# Edits to a minibinder against a Holothuria leucospilota zinc-binding loop region

The target was the zinc-binding loop region of a homing endonuclease domain-containing protein from Holothuria leucospilota.

Target sequence: MTEEDWTRWAGTVAARLWRKSHRTDQGCIVWDGAKTKARSNATPYGYLRLKVPGGGERKTMRVHVLAYLVESICVRELLLAQDRDFDISHRCHNSLCINFSHLSAEERYVNNSRKTCHNSGQCQGHQAYEDCIFV

Starting minibinder, 65 residues: NKEKKLKELKLDFILPIRRAIRVFFYLVEEEGLNPKEVFKEVKEQFLKDLEIAFKLFEEFLKKIQ

Computed backbone of the complex, before any changes:
């Protein structure tokens, strides 16, 4: 995939995310488009169906992952390799937020530890990874 | 930690600029939309984003001692 292909793809994603989102007073950018259906008490996530960078195959991707990918070349390689050890986590605990500064690319166990912070109402820290923004 | 919070606040200014540039040039160059109309919409959102960035920064400054 060329740098030009990536730049064009990133512009497409940014425009689609921009058109169906709104910023809150707390700094979140909340997705207003299609969402996964909640199953019982399952947390909803936003999604888009789009072509992969430089390819023709359409895939369904979560919008917070797309928002992170637009801003980070390193995560781009991880997503293309389908590394299952990493999650794009919401430090704001709003599953529909697509603000890059509220997202963290981290190991799954770090993401899981954020549930404890949320449940307790206080961030307990995450070593090399950034603290929660809200709890 | 104040240092980590300042790095986060820095992004509140940088990211609106990146978003405005990506959206403007994509909509004009790839979708062929009217530059004057796109500029008006993108500028309006950019200024709102900056307003929030300054508000959050001011709130941080009030909390530090």
């Amino acid at each position: 995939m060329t740098e030009e292909d990536w730049t064009r793809w990133a512009g497409t994603v940014a425009a689609r995310l921009w058109r169906k989102s709104h910023r809150t007073d707390q700094g979140c950018i909340v997705w207003d488009g299609a969402k996964t259906k909640a199953r019982s008490n399952a947390t909803p996530y936003g999604y888009l169906r789009l072509k992969v960078p430089g390819g023709g195959e359409r895939k369904t991707m979560r919008v917070h992952v797309l928002a992170y990918l637009v801003e980070s070349i390193c995560v781009r390689e991880l997503l293309l390799a389908q590394d299952r050890d990493f999650d794009i986590s919401h430090r704001c605990h709003n599953s529909l937020c697509i603000n890059f500064s509220h997202l963290s690319a981290e190991e799954r166990y770090v993401n899981n530890s954020r549930k404890t912070c949320h449940n307790s109402g206080q961030c307990q820290g995450h070593q090399a990874y950034e603290d929660c923004i809200f709890v | 930690n104040k240092e980590k919070k300042l790095k986060e606040l820095k992004l509140d200014f940088i990211l609106p600029i990146r978003r405005a540039i990506r959206v403007f040039f994509y909509l004009v160059e790839e979708e062929g939309l009217n530059p004057k109309e796109v500029f008006k919409e993108v500028k309006e959102q950019f200024l709102k984003d900056l307003e929030i960035a300054f508000k959050l920064f001011e709130e941080f400054l009030k909390k530090i001692q």

All structures and binding changes were computed rather than measured, reflecting how a prediction model judged each variant's interface.

Step 1. L15Q changed Leu15 in the binder's first helix, which rested against target Glu71, Phe100 and Ser101. Predicted binding deteriorated sharply versus the reference, meaning the best design so far, here the starting sequence. The variant could not be placed reliably on the target. Polar glutamine probably suited the surface around Phe100 less well than hydrophobic leucine.

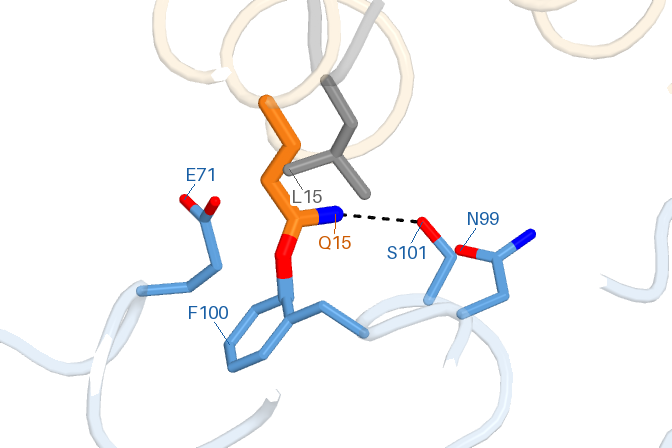
L15Q with target Glu71, Asn99, Phe100 and Ser101, showing the old side chain in gray, the new one in orange and target residues in blue. Here and below, any dashes link polar atoms that lie close in one sampled model; some don't hold up in repeat predictions, and the text doesn't count them.

Step 2. L27W enlarged binder Leu27, a first-helix residue lying against target Ala15 and Trp18. When it was introduced, the model predicted much looser binding. No dependable binding mode emerged, possibly because the bulky indole ring did not fit against the target helix.

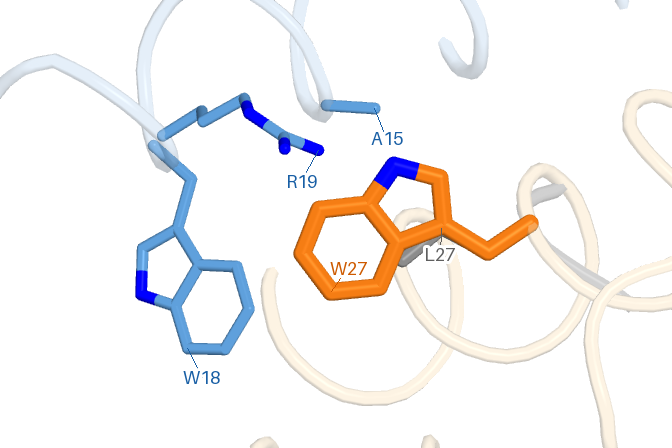
L27W beside target Ala15, Trp18 and Arg19.

Step 3. R22I replaced Arg22 in the binder's first helix, which contacted target Ala14 and Val70, hydrogen-bonded to the Val70 backbone and formed a salt bridge with Glu71. The consequence was greatly weakened predicted binding. The new contacts were uncertain, but a short, nonpolar isoleucine side chain could supply neither polar interaction, which likely contributed.

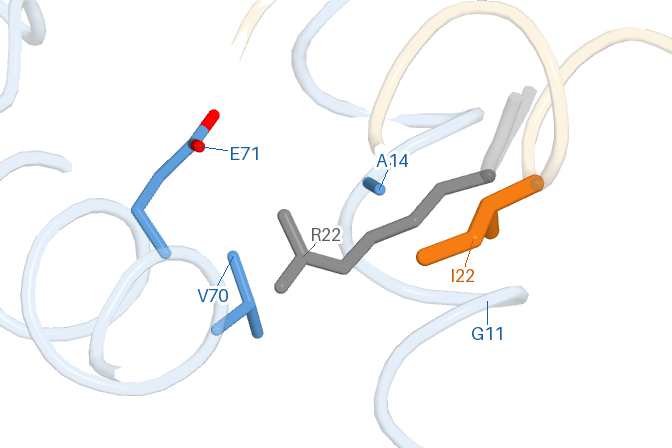
R22I among target Gly11, Ala14, Val70 and Glu71.

Step 4. R18K and R19F altered adjacent first-helix residues. Binder Arg18 formed a salt bridge with target Glu71, while binder Arg19 lay against target Trp18, near the like charge of target Arg23. Modelled binding fell far below that of the reference. The complex was too uncertain to interpret, and the effects of the two edits could not be separated.

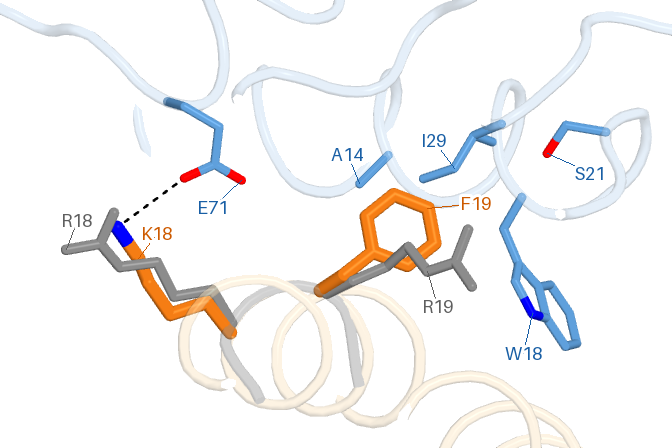
R18K and R19F with target Ala14, Trp18, Ser21, Ile29 and Glu71.

Step 5. L15Q was paired with R18K, changing the binder leucine that touched target Glu71, Phe100 and Ser101 and an arginine that bridged to Glu71. With both introduced, the prediction was much looser binding. No reliable pose was found. L15Q had caused a large loss alone and could have been sufficient here, so little was learned about lysine.

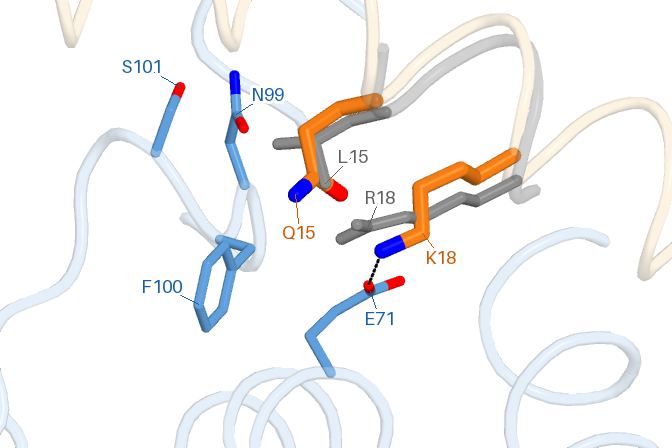
L15Q and R18K near target Glu71, Asn99, Phe100 and Ser101.

Step 6. L11E and E30V lay far apart on the binder's first helix. Leu11 touched target Ser101, and Glu30 lay along target Arg8 in a salt bridge. The result was severely weakened predicted binding, without a trustworthy pose. Adding charge at a packing position, removing the salt bridge, or both may have been responsible.

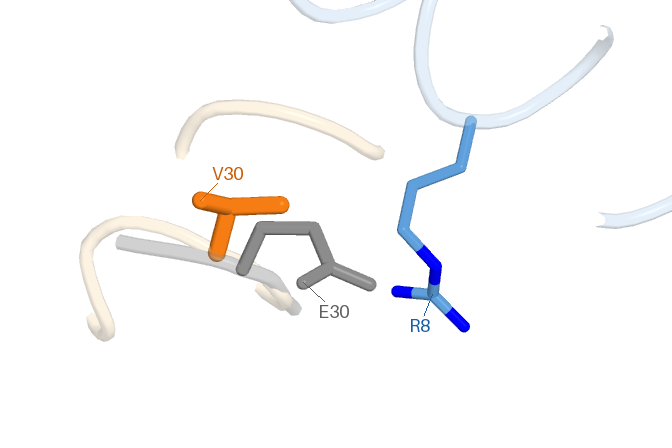
E30V beside target Arg8.

Step 7. L11Y and L33Y put tyrosines at binder Leu11, which contacted target Ser101, and at Leu33, a binder loop residue that only grazed target Arg19. Computed binding deteriorated steeply versus the reference, and the binder's placement became uncertain. Crowding at position 11 was plausible given its closer contact, although an effect on the loop could not be excluded.

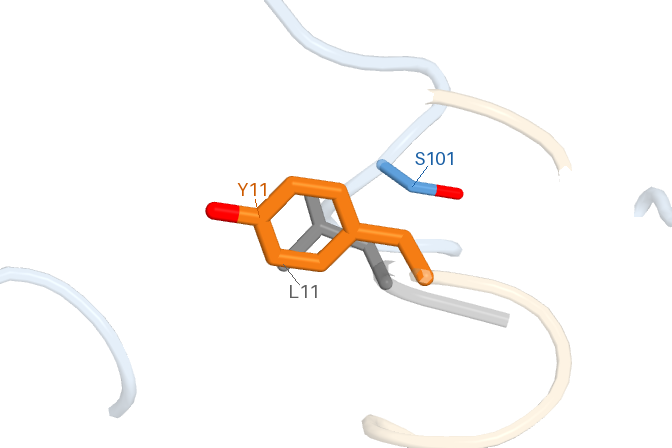
L11Y beside target Ser101.

Step 8. R22Y placed an aromatic ring where binder Arg22 had met target Ala14, Val70 and Glu71. Its introduction gave far looser predicted binding and no well-defined complex. Tyrosine and isoleucine differ in size and hydrogen-bonding ability, so their shared outcome suggested a need for arginine's positive charge or flexible reach.

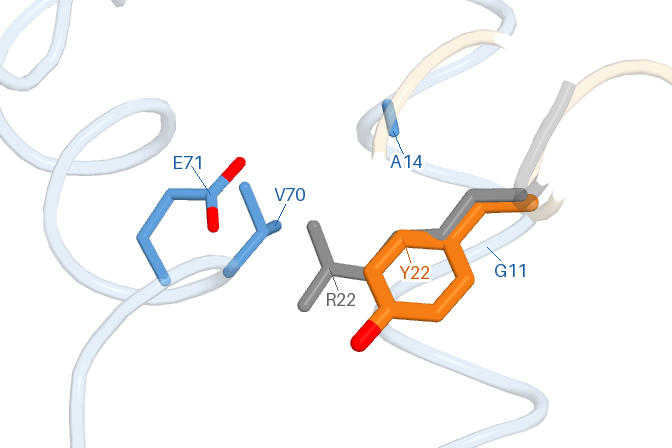
R22Y among target Gly11, Ala14, Val70 and Glu71.

Step 9. L56V shortened Leu56 in the binder's second helix, which leaned on Gln26 in a target loop. The consequence was much weaker modelled binding, with the pose left unresolved. Valine may have failed to reach the loop, and its branching near the backbone also suits helices less well.

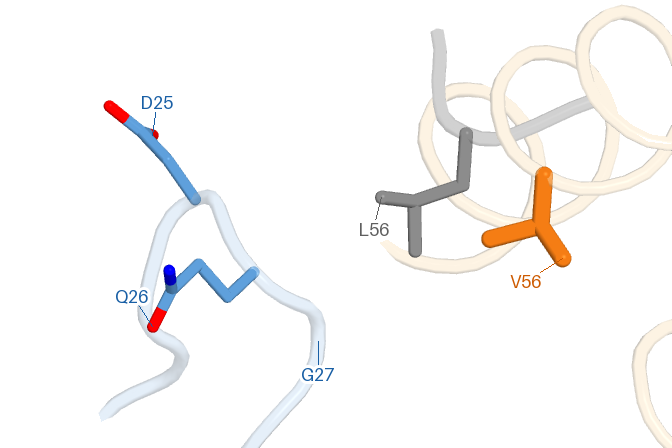
L56V with target Asp25, Gln26 and Gly27.

Step 10. E31W replaced binder Glu31, which formed a salt bridge with target Arg19 from late in the first helix. Predicted binding dropped far below that of the reference. No credible placement showed what tryptophan touched, so either the lost charge or the added bulk could have mattered.

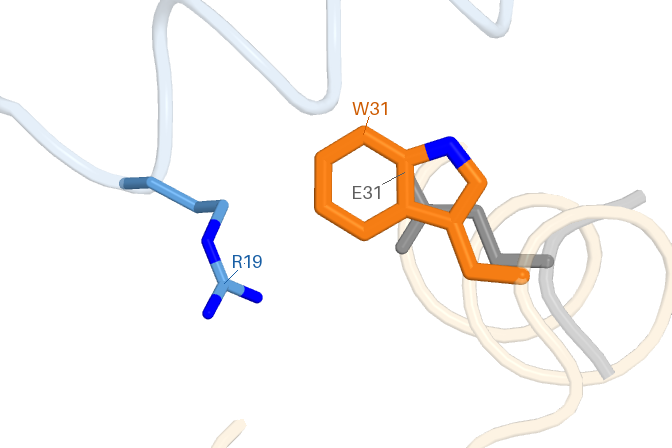
E31W beside target Arg19.

Step 11. E31F and L56E changed binder Glu31, the partner of target Arg19, and binder Leu56, which contacted target Gln26. When both were introduced, much looser binding was predicted, and the arrangement was unreliable. Phenylalanine could not retain the salt bridge, and Glu56 may have packed poorly or been repelled by target Asp25. Neither edit was tested alone.

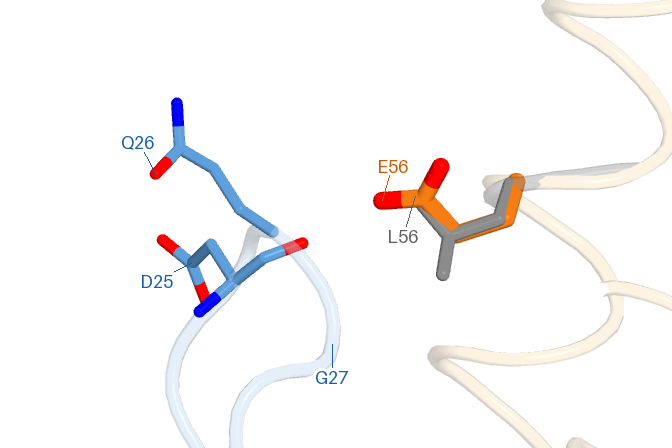
L56E, with the variant laid onto the earlier design's pose, near target Asp25, Gln26 and Gly27.

Step 12. R18K was combined with Q45S. Binder Arg18 paired with target Glu71, whereas Gln45, in the binder's second helix, only brushed target Trp18. The consequence was strengthened predicted binding, and both edits were carried forward in a new reference. Lys18 kept the salt bridge, while Ser45 settled against Trp18 and hydrogen-bonded to it. Elsewhere, binder Lys55 gained a salt bridge with target Asp25. The small serine may have fitted the tryptophan more closely, but the gain could not be assigned to either edit. Lysine's acceptance here suggested that the accompanying edits had driven the losses in steps 4 and 5.

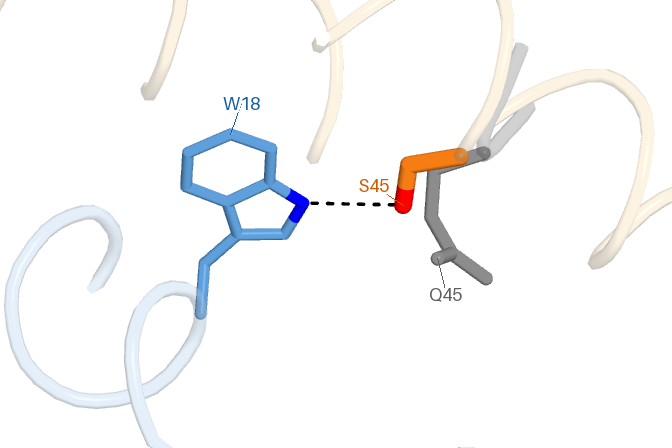
Q45S beside target Trp18.

Step 13. I52Q changed Ile52 in the binder's second helix, which rested on Arg23 in a target strand. Modelled binding deteriorated greatly versus the new reference, and no dependable pose remained. Isoleucine probably covered the nonpolar part of the arginine side chain better than glutamine could.

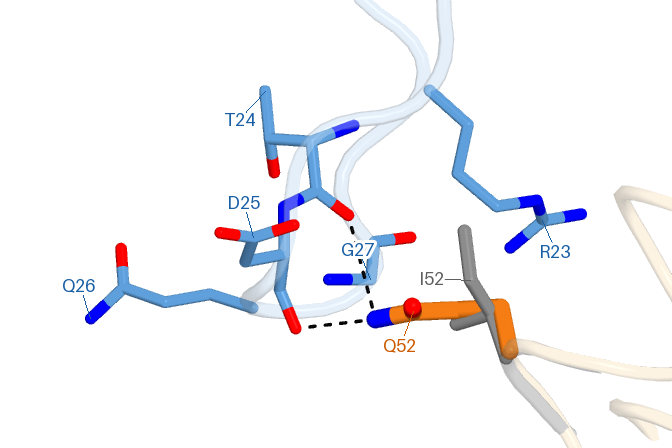
I52Q with target Arg23, Thr24, Asp25, Gln26 and Gly27.

Step 14. L15Q and R22I together replaced binder Leu15, against target Glu71, Phe100 and Ser101, and binder Arg22, against target Ala14, Val70 and Glu71. Introducing them gave far looser predicted binding, with no clear binding mode. Each had been damaging alone, and the edits retained from step 12 evidently did not compensate for the pair.

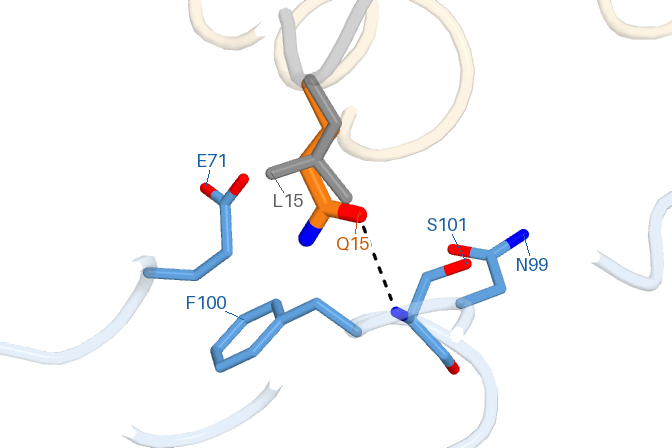
L15Q near target Glu71, Asn99, Phe100 and Ser101.

Step 15. V42L lengthened binder Val42, a second-helix residue in contact with target Trp18. The result was greatly weakened predicted binding. Leu42 still touched Trp18, and binder Val23 gained a contact with target Ala15, so the contacts did not explain the loss. The space beside Trp18 may simply have suited valine's compact shape.

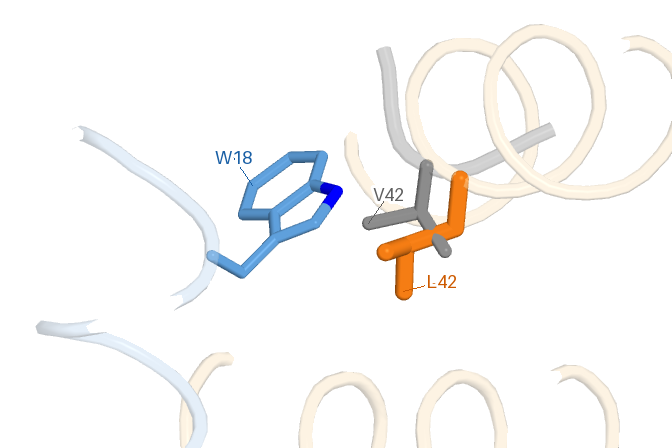
V42L beside target Trp18.

Step 16. P16I replaced Pro16, which sat within the binder's first helix and made only marginal contact with target Arg23. Predicted binding improved over the reference, and the edit was kept. Ile16 packed against Arg23. Binder Asp12 and Tyr26 gained hydrogen bonds to target Ser101 and Thr12, respectively, and binder Arg22 reached target Gly11. However, Arg22 lost its hydrogen bond to the target Val70 backbone, and binder Lys55 lost its salt bridge with target Asp25. Because proline interrupts helical hydrogen bonding, isoleucine may have both improved local packing and let a more regular helix settle along the target.

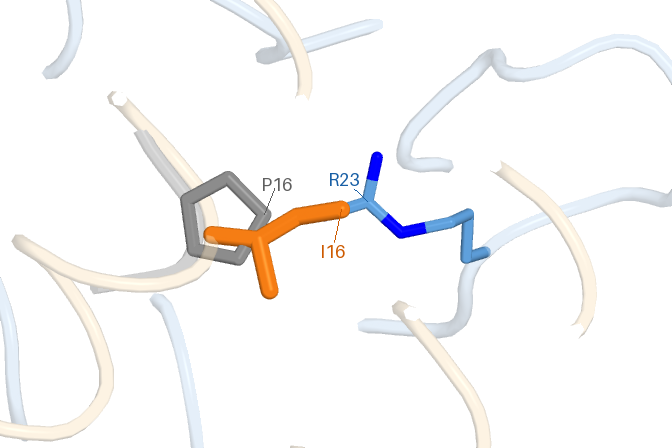
P16I beside target Arg23.

The best design came from step 16 and carried P16I, R18K and Q45S. It was predicted to bind far better than the starting design, and its interface was modelled with confidence.

Final sequence: NKEKKLKELKLDFILIIKRAIRVFFYLVEEEGLNPKEVFKEVKESFLKDLEIAFKLFEEFLKKIQ

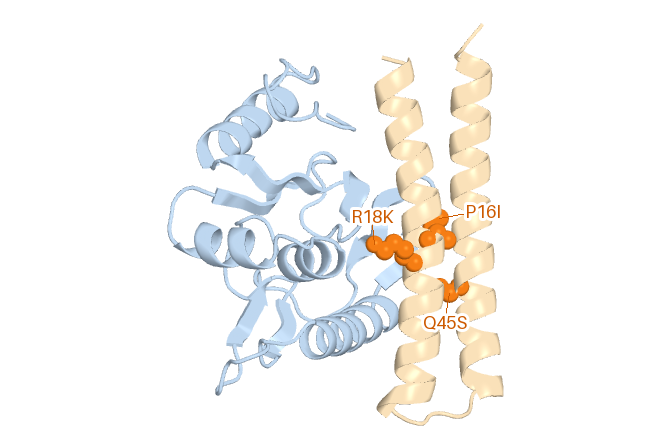
The whole final complex, with the target in pale blue, the binder in pale orange and the side chains that differ from the start as orange spheres.

Overall, the predictions favored a first helix combining hydrophobic packing with complementary charge. Leucine at binder position 15 covered target Phe100 and Ser101, assisted by Leu11, while Arg22 and Lys18 presented positive charge to target Glu71. At position 22, that salt bridge appeared more important than the backbone hydrogen bond, which the best design lacked. Further along, binder Tyr26 met target Gly11, Thr12 and Ala15, and binder Glu30 paired with target Arg8, although neither position was tested alone.

Around target Trp18, the predictions favored compact binder side chains: valine at 42 and serine at 45, the latter tested only together with Lys18. Target Arg23 was best served by isoleucines at binder positions 16 and 52, alongside a salt bridge from the unedited Asp49, and target Gln26 by leucine at 56.

The predictions argued against glutamine at binder positions 15 or 52, proline at 16, uncharged isoleucine or tyrosine at 22, tryptophan at 27 or 31, and even the modest shape changes of leucine at 42 or valine at 56.